The target was the phosphocarrier protein HPr from Gammaproteobacteria.

Target sequence: MPAREITIINKLGLHARAAAKFVGVASCYSCDIGLGRSADQTVDGKSIMAVMMLAAGQGTTLHLKTEGQDAEKAMDALVALIENRFDEGE

Starting nanobody, numbered sequentially along the chain: EVQLVESGGGLVQPGGSLTLSCAASGSISSDNYFAWYRQAPGKKRELVAGILDDGYALYADSVKGRFTISRDNAKNSVYLQMNSLRAEDTAVYYCAVVLFGGGPEEHWGQGTLVTVSS

Predicted structure:
């Protein structure tokens, strides 16, 4: 079960557009995806409302978990999205 | 109270097309996100497509190239054009809206059934 700490680095943080991109990538995979401010309290990473309610600004460290058949591919894709600043350039 | 009314579901043959509509009433903030979800028997509800108030759209990989989400901000309506339908697209389709203007609010429609069968 992949689990990783990842820091939000884009200027605007996990705002509506970034949350939509996260959910879009997450929705490509069948595994369960959890995202949260702590490892033991994650929300559904396929829910834009749940992801947005994390209110994660630039510099916030989140815990990302994936579980299921395609869990490693999902982790790699989501980490890449976050590390690429949600494709926002800054 | 925000209310969502879906329409356009029905029975269609494989390879056919349907357009789903979702009309929202009540107080809709300008900062919002509409989405279509679907739930097939025995499966978890899954995102199909979503669209932000500025028109940015996203799609589940299983429907990319076949489905198109669009919106009419003047009517507070969202549409899902479904082409090249397959049996696995059979599900109850739900419209949802998330409003961002004072702490997120989430509202759901009652669902519309789409059956793809020969």
């Amino acid at each position: 079960m992949p689990a990783r700490e990842i820091t939000i680095i884009n200027k605007l943080g996990l705002h509506a557009r970034a949350a939509a991109k996260f959910v879009g990538v997450a929705s490509c995979y069948s595994c369960d995806i959890g995202l949260g401010r702590s490892a033991d309290q994650t929300v559904d990473g396929k829910s834009i409302m749940a992801v947005m309610m994390l209110a994660a600004g630039q510099g916030t460290t989140l815990h990302l978990k994936t579980e299921g058949q395609d869990a490693e591919k999902a982790m790699d894709a989501l980490v890449a999205l976050i590390e690429n600043r949600f494709d926002e350039g800054e | 109270e925000v209310q969502l009314v879906e329409s356009g579901g029905g029975l269609v043959q494989p390879g056919g097309s349907l357009t789903l509509s979702c009309a929202a009433s009540g107080s809709i903030s300008s900062d919002n996100y509409f989405a279509w979800y679907r739930q097939a028997p025995g499966k978890k509800r899954e995102l199909v497509a979503g669209i932000l108030d500025d028109g940015y759209a996203l799609y589940a990989d299983s429907v990319k190239g076949r489905f198109t989400i669009s919106r009419d901000n003047a009517k507070n309506s969202v549409y899902l054009q479904m082409n090249s339908l397959r049996a696995e697209d059979t599900a109850v389709y739900y419209c949802a809206v998330v409003l961002f203007g004072g702490g997120p609010e989430e509202h759901w429609g009652q669902g519309t059934l789409v059956t793809v069968s020969s």

All structures here were computed rather than measured, so every effect on binding should be read as a prediction.

## Trial 1

The nanobody received Y33→K/D54→E/Y59→R. In CDR1, Y33 had packed against target I48; in CDR2, D54 had formed a salt bridge with target R17 and Y59 had grazed target G24. The variant was predicted to bind much more weakly than the starting design, which was kept. No reliable pose emerged. Placing a charge beside the nonpolar I48 may have been costly, but the swaps could not be separated.

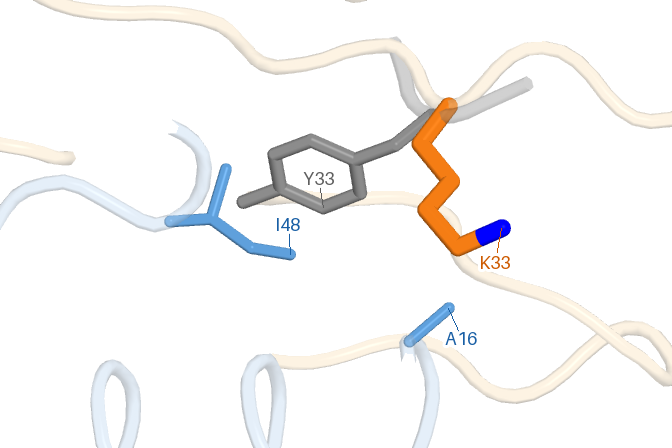
Y33→K laid onto the earlier pose, with the old side chain gray, the new one orange and target A16 and I48 blue. Each close-up shows one of several predicted models, with close polar atoms joined by dashes; the text counts only contacts that most of the models share.

## Trial 2

Y33→F/F100→L/P104→L changed the partner of target I48 and two CDR3 residues: F100, which had touched target A16 and M52, and P104, which had touched target M49 and M53. Weaker binding was predicted, and the starting design stood. The variant could not be placed confidently, so contacts did not reveal which swap was responsible.

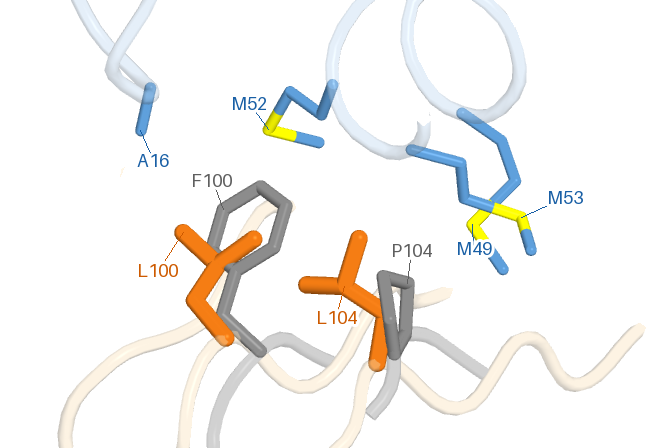
P104→L and F100→L with target A16, M49, M52 and M53.

## Trial 3

E105→G removed a CDR3 side chain that had only brushed target M49. The variant was predicted to bind about as tightly as the starting design and was not adopted. Glycine made similarly marginal contact, suggesting that the glutamate contributed little.

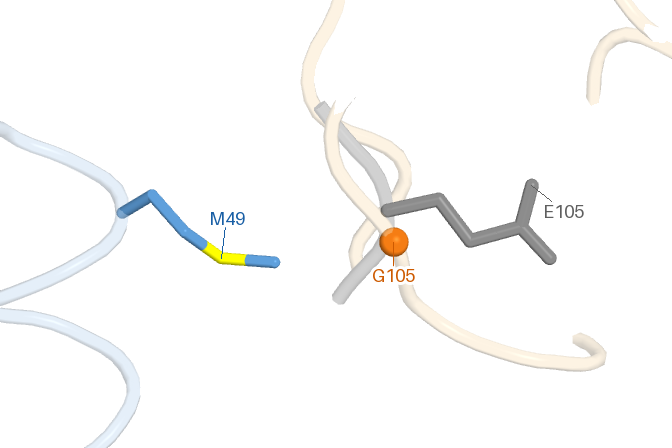
E105→G with target M49.

## Trial 4

Y33→I replaced the aromatic ring resting on target I48 with a branched aliphatic group. This nanobody was predicted to bind more weakly and was set aside. Its pose was uncertain, but hydrophobicity alone seemed insufficient here, perhaps because isoleucine lacks the ring's reach and flat face.

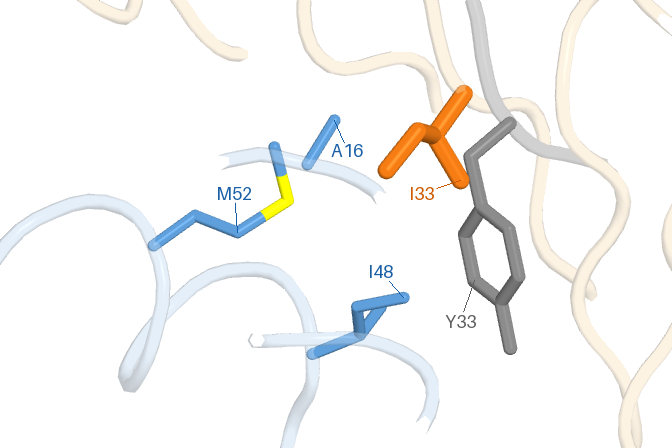
Y33→I with target A16, I48 and M52.

## Trial 5

Y33→R put a long, positively charged side chain at the same position, facing target I48. Predicted binding was much weaker, leaving the starting design in place. No dependable pose was found. Burying a charged group against hydrocarbon strips away its water without supplying a partner, which may explain the size of the loss.

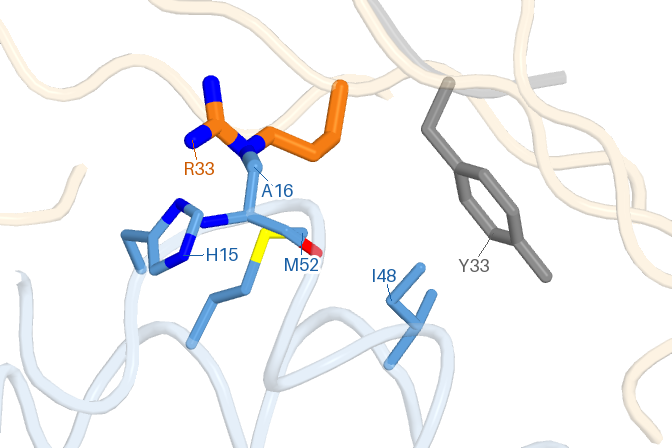
Y33→R with target H15, A16, I48 and M52.

## Trial 6

In CDR2, Y56→D replaced a ring that had lain against target R17 and K21. Predicted binding was essentially unchanged, and the swap was not carried forward. The new aspartate formed a salt bridge with target R17, so charge pairing plausibly made up for the lost packing.

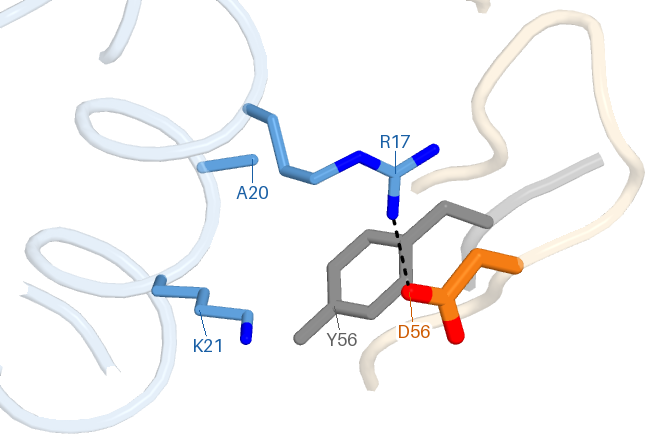
Y56→D with target R17, A20 and K21.

## Trial 7

S29→P/P104→L altered a CDR1 serine with no stable target contact and the CDR3 proline on target M49 and M53. The variant was predicted to bind more tightly and became the best design so far. L104 kept both methionine contacts and also reached target M52, while P29 stayed off the interface. Leucine probably covered this flexible, nonpolar patch more fully, although P29 might also have helped by stiffening its loop.

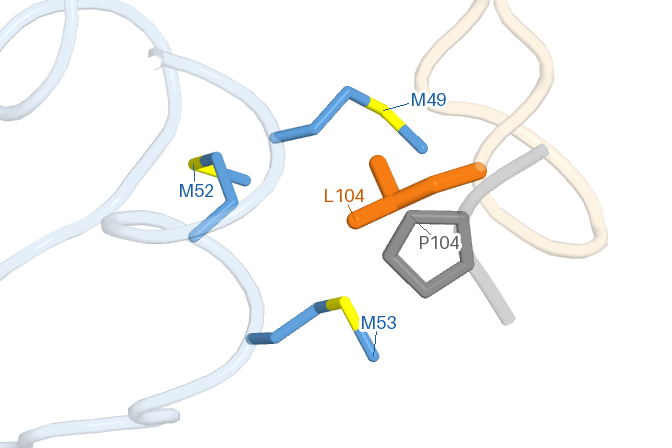
P104→L with target M49, M52 and M53.

## Trial 8

D54→Y exchanged the aspartate paired with target R17 for a neutral aromatic residue. Compared with the trial 7 design, the variant was predicted to bind much more weakly, and it was dropped. Its contacts could not be assigned with confidence. Loss of the salt bridge was the likely cause, possibly compounded by the ring's bulk.

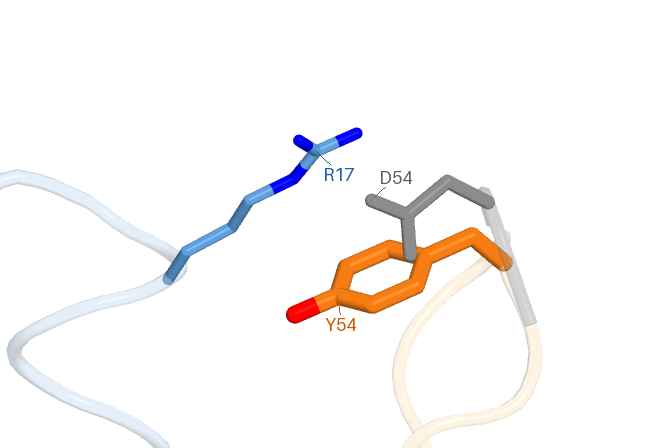
D54→Y with target R17.

## Trial 9

Y33→H/D54→P/F100→Y changed the ring on target I48, the acid paired with target R17, and the phenylalanine now touching target A16, I48 and M52. Much weaker binding was predicted, and none of the swaps was kept. The pose was unresolved. Removing the acid could have sufficed, though more polar rings may also have suited the nonpolar surface poorly.

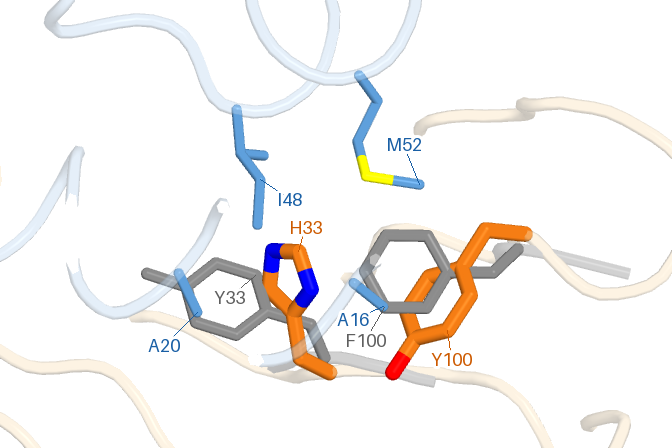
F100→Y and Y33→H laid onto the earlier pose, with target A16, A20, I48 and M52.

## Trial 10

The swaps were D54→Y/Y56→W/F100→V. D54 had paired with target R17, Y56 had rested on target R17 and K21, and F100 had met target A16, I48 and M52. The variant was predicted to bind far more weakly and was discarded. It had no trustworthy pose. Because D54→Y alone had caused a large loss, little could be learned about the other swaps.

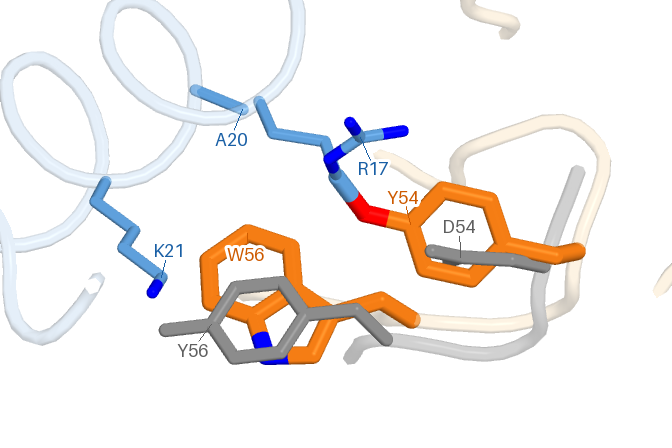
Y56→W and D54→Y with target R17, A20 and K21.

## Trial 11

L104→W enlarged the residue covering target M49, M52 and M53. The nanobody was predicted to bind more weakly, so leucine stayed. Tryptophan retained target M52 and M53 but lost M49, and binder L52 lost contact with target A20. The broad, rigid ring may have shifted the nanobody on the helical surface.

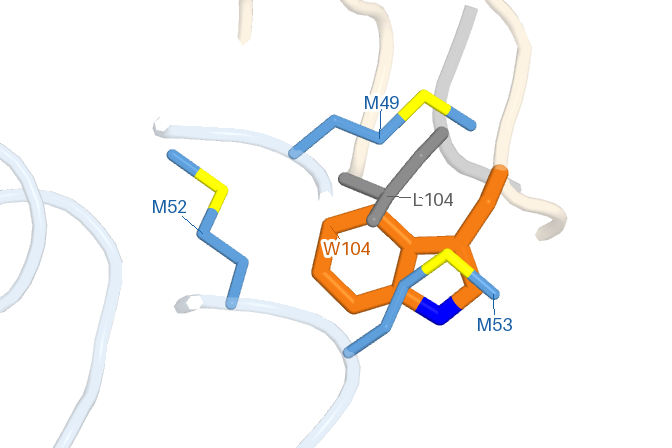
L104→W with target M49, M52 and M53.

## Trial 12

Y33→F/L58→I/G103→P changed the ring on target I48, a CDR2 leucine on target A20 and G24, and a CDR3 glycine without lasting target contact. Tighter binding was predicted, making this the best design so far. F33 still met target I48, I58 added target V23, and binder L52 gained target A16, while P103 made no steady contact. Improved packing or a stiffer loop could have contributed, but no swap was isolated. With Y33→F and P104→L both now accepted, F100→L became the likeliest source of the loss in trial 2.

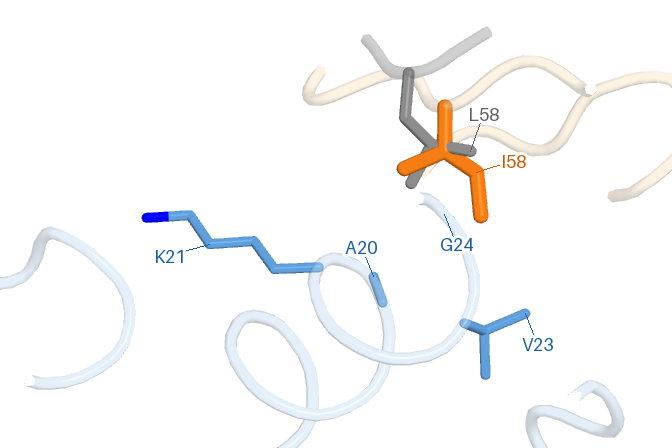
L58→I with target A20, K21, V23 and G24.

## Trial 13

L52→H/F100→Y/E106→D spanned CDR2 and CDR3. Binder L52 had touched target A16 and R17, F100 target A16 and M52, and E106 target M49. Against the trial 12 design, predicted binding was much weaker, and the swaps were rejected. No convincing pose was obtained. Adding polar groups around target A16 may have been unfavorable, though the shorter acid could also have mattered.

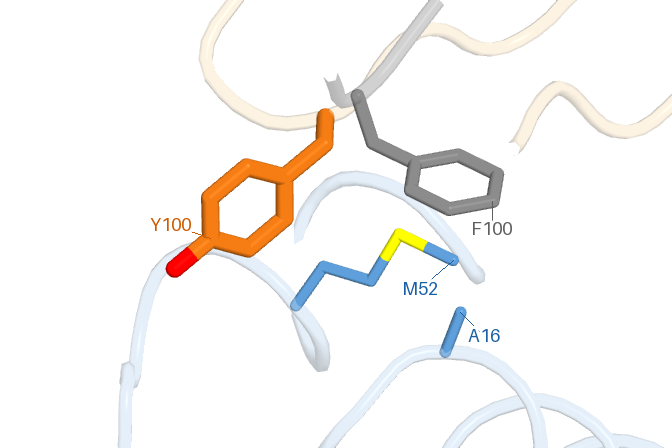
F100→Y laid onto the earlier pose, with target A16 and M52.

## Trial 14

G102→E added an acidic side chain at a CDR3 position with no persistent target contact. The variant was predicted to bind more tightly and took over as the best design so far. E102 made no stable contact either, but binder F100 regained contact with target I48. An indirect effect on loop shape was plausible, although the contacts did not establish it.

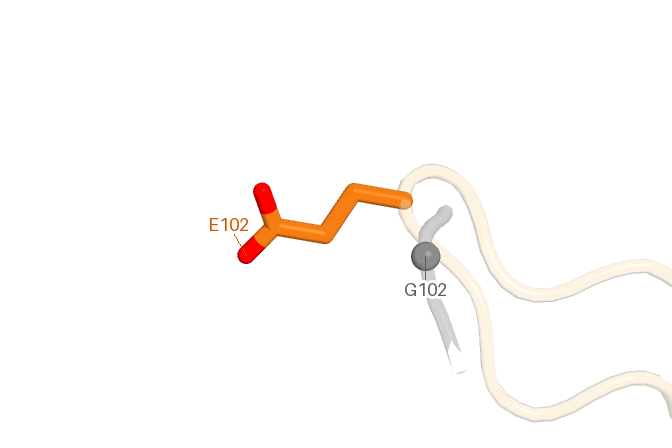
G102→E, with no target residue near enough to be drawn.

## Trial 15

F33→W/D54→P/I58→W replaced the ring on target I48, the partner of target R17, and the isoleucine on target A20, V23 and G24. This combination was predicted to bind much more weakly than the trial 14 design and was not retained. Its placement was uncertain. Proline could not supply the salt bridge, and the tryptophans may have crowded the interface.

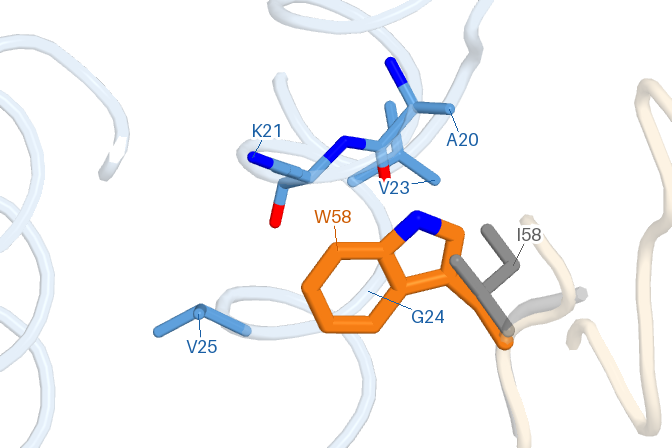
I58→W laid onto the earlier pose, with target A20, K21, V23, G24 and V25.

## Trial 16

The nanobody received L52→F/F100→L/L104→P. Its L52 had contacted target A16, R17 and A20; F100, target A16, I48 and M52; and L104, target M49, M52 and M53. Far weaker binding was predicted, and the best design so far was unchanged. F52 kept the same partners, but L100 lost target I48 and P104 lost target M52. Elsewhere, binder Y56 lost target A20 and I58 lost target V23 and G24, while binder F33, L47 and V98 gained target A20, V23 and M52, respectively. This pattern suggested a shifted fit whose new contacts did not repay the losses.

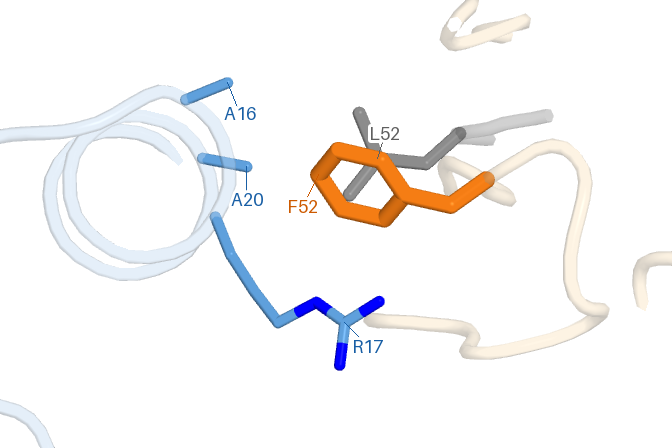
L52→F with target A16, R17 and A20.

## Final design

The best design overall came from trial 14 and carried S29→P/Y33→F/L58→I/G102→E/G103→P/P104→L. It was predicted to bind much more tightly than the starting nanobody, with moderate confidence in the modeled interface.

Final sequence: EVQLVESGGGLVQPGGSLTLSCAASGSIPSDNFFAWYRQAPGKKRELVAGILDDGYAIYADSVKGRFTISRDNAKNSVYLQMNSLRAEDTAVYYCAVVLFGEPLEEHWGQGTLVTVSS

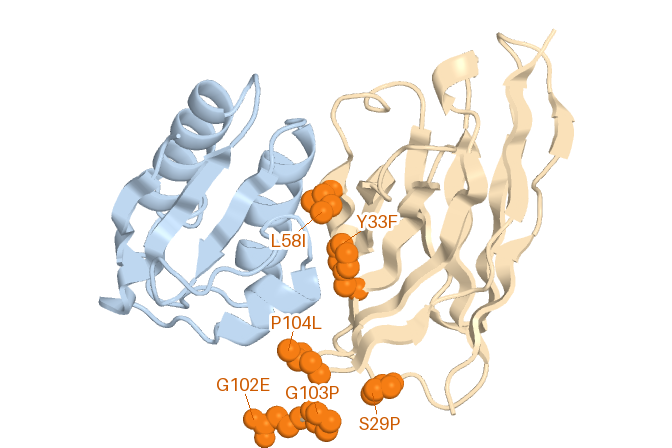
The final complex, with the target pale blue, the nanobody pale orange and side chains that differ from the start as orange spheres.

The predictions favored closely fitted nonpolar side chains on HPr's helices, together with binder D54 paired with target R17. The preferred binder residues were phenylalanine or tyrosine at 33 against target I48, phenylalanine at 100 across target A16, I48 and M52, and leucine at 104 over target M49, M52 and M53. Binder L52 and I58 lined the helix from target A16 to G24, although positions 52, 58 and 100 were changed only alongside others. Position 56 accepted either a packing tyrosine or a charge-pairing aspartate, and glutamate was preferred to glycine at 102 despite lacking steady contact.

Other contacts were never tested individually: binder V98 met target I48 and M49, E106 met target M49, and the framework residues K44 and D61 formed a salt bridge with target D32 and touched target C28, respectively. The predictions disfavored a positive charge or isoleucine at binder position 33, tryptophan at 104, and every variant that replaced D54 or F100.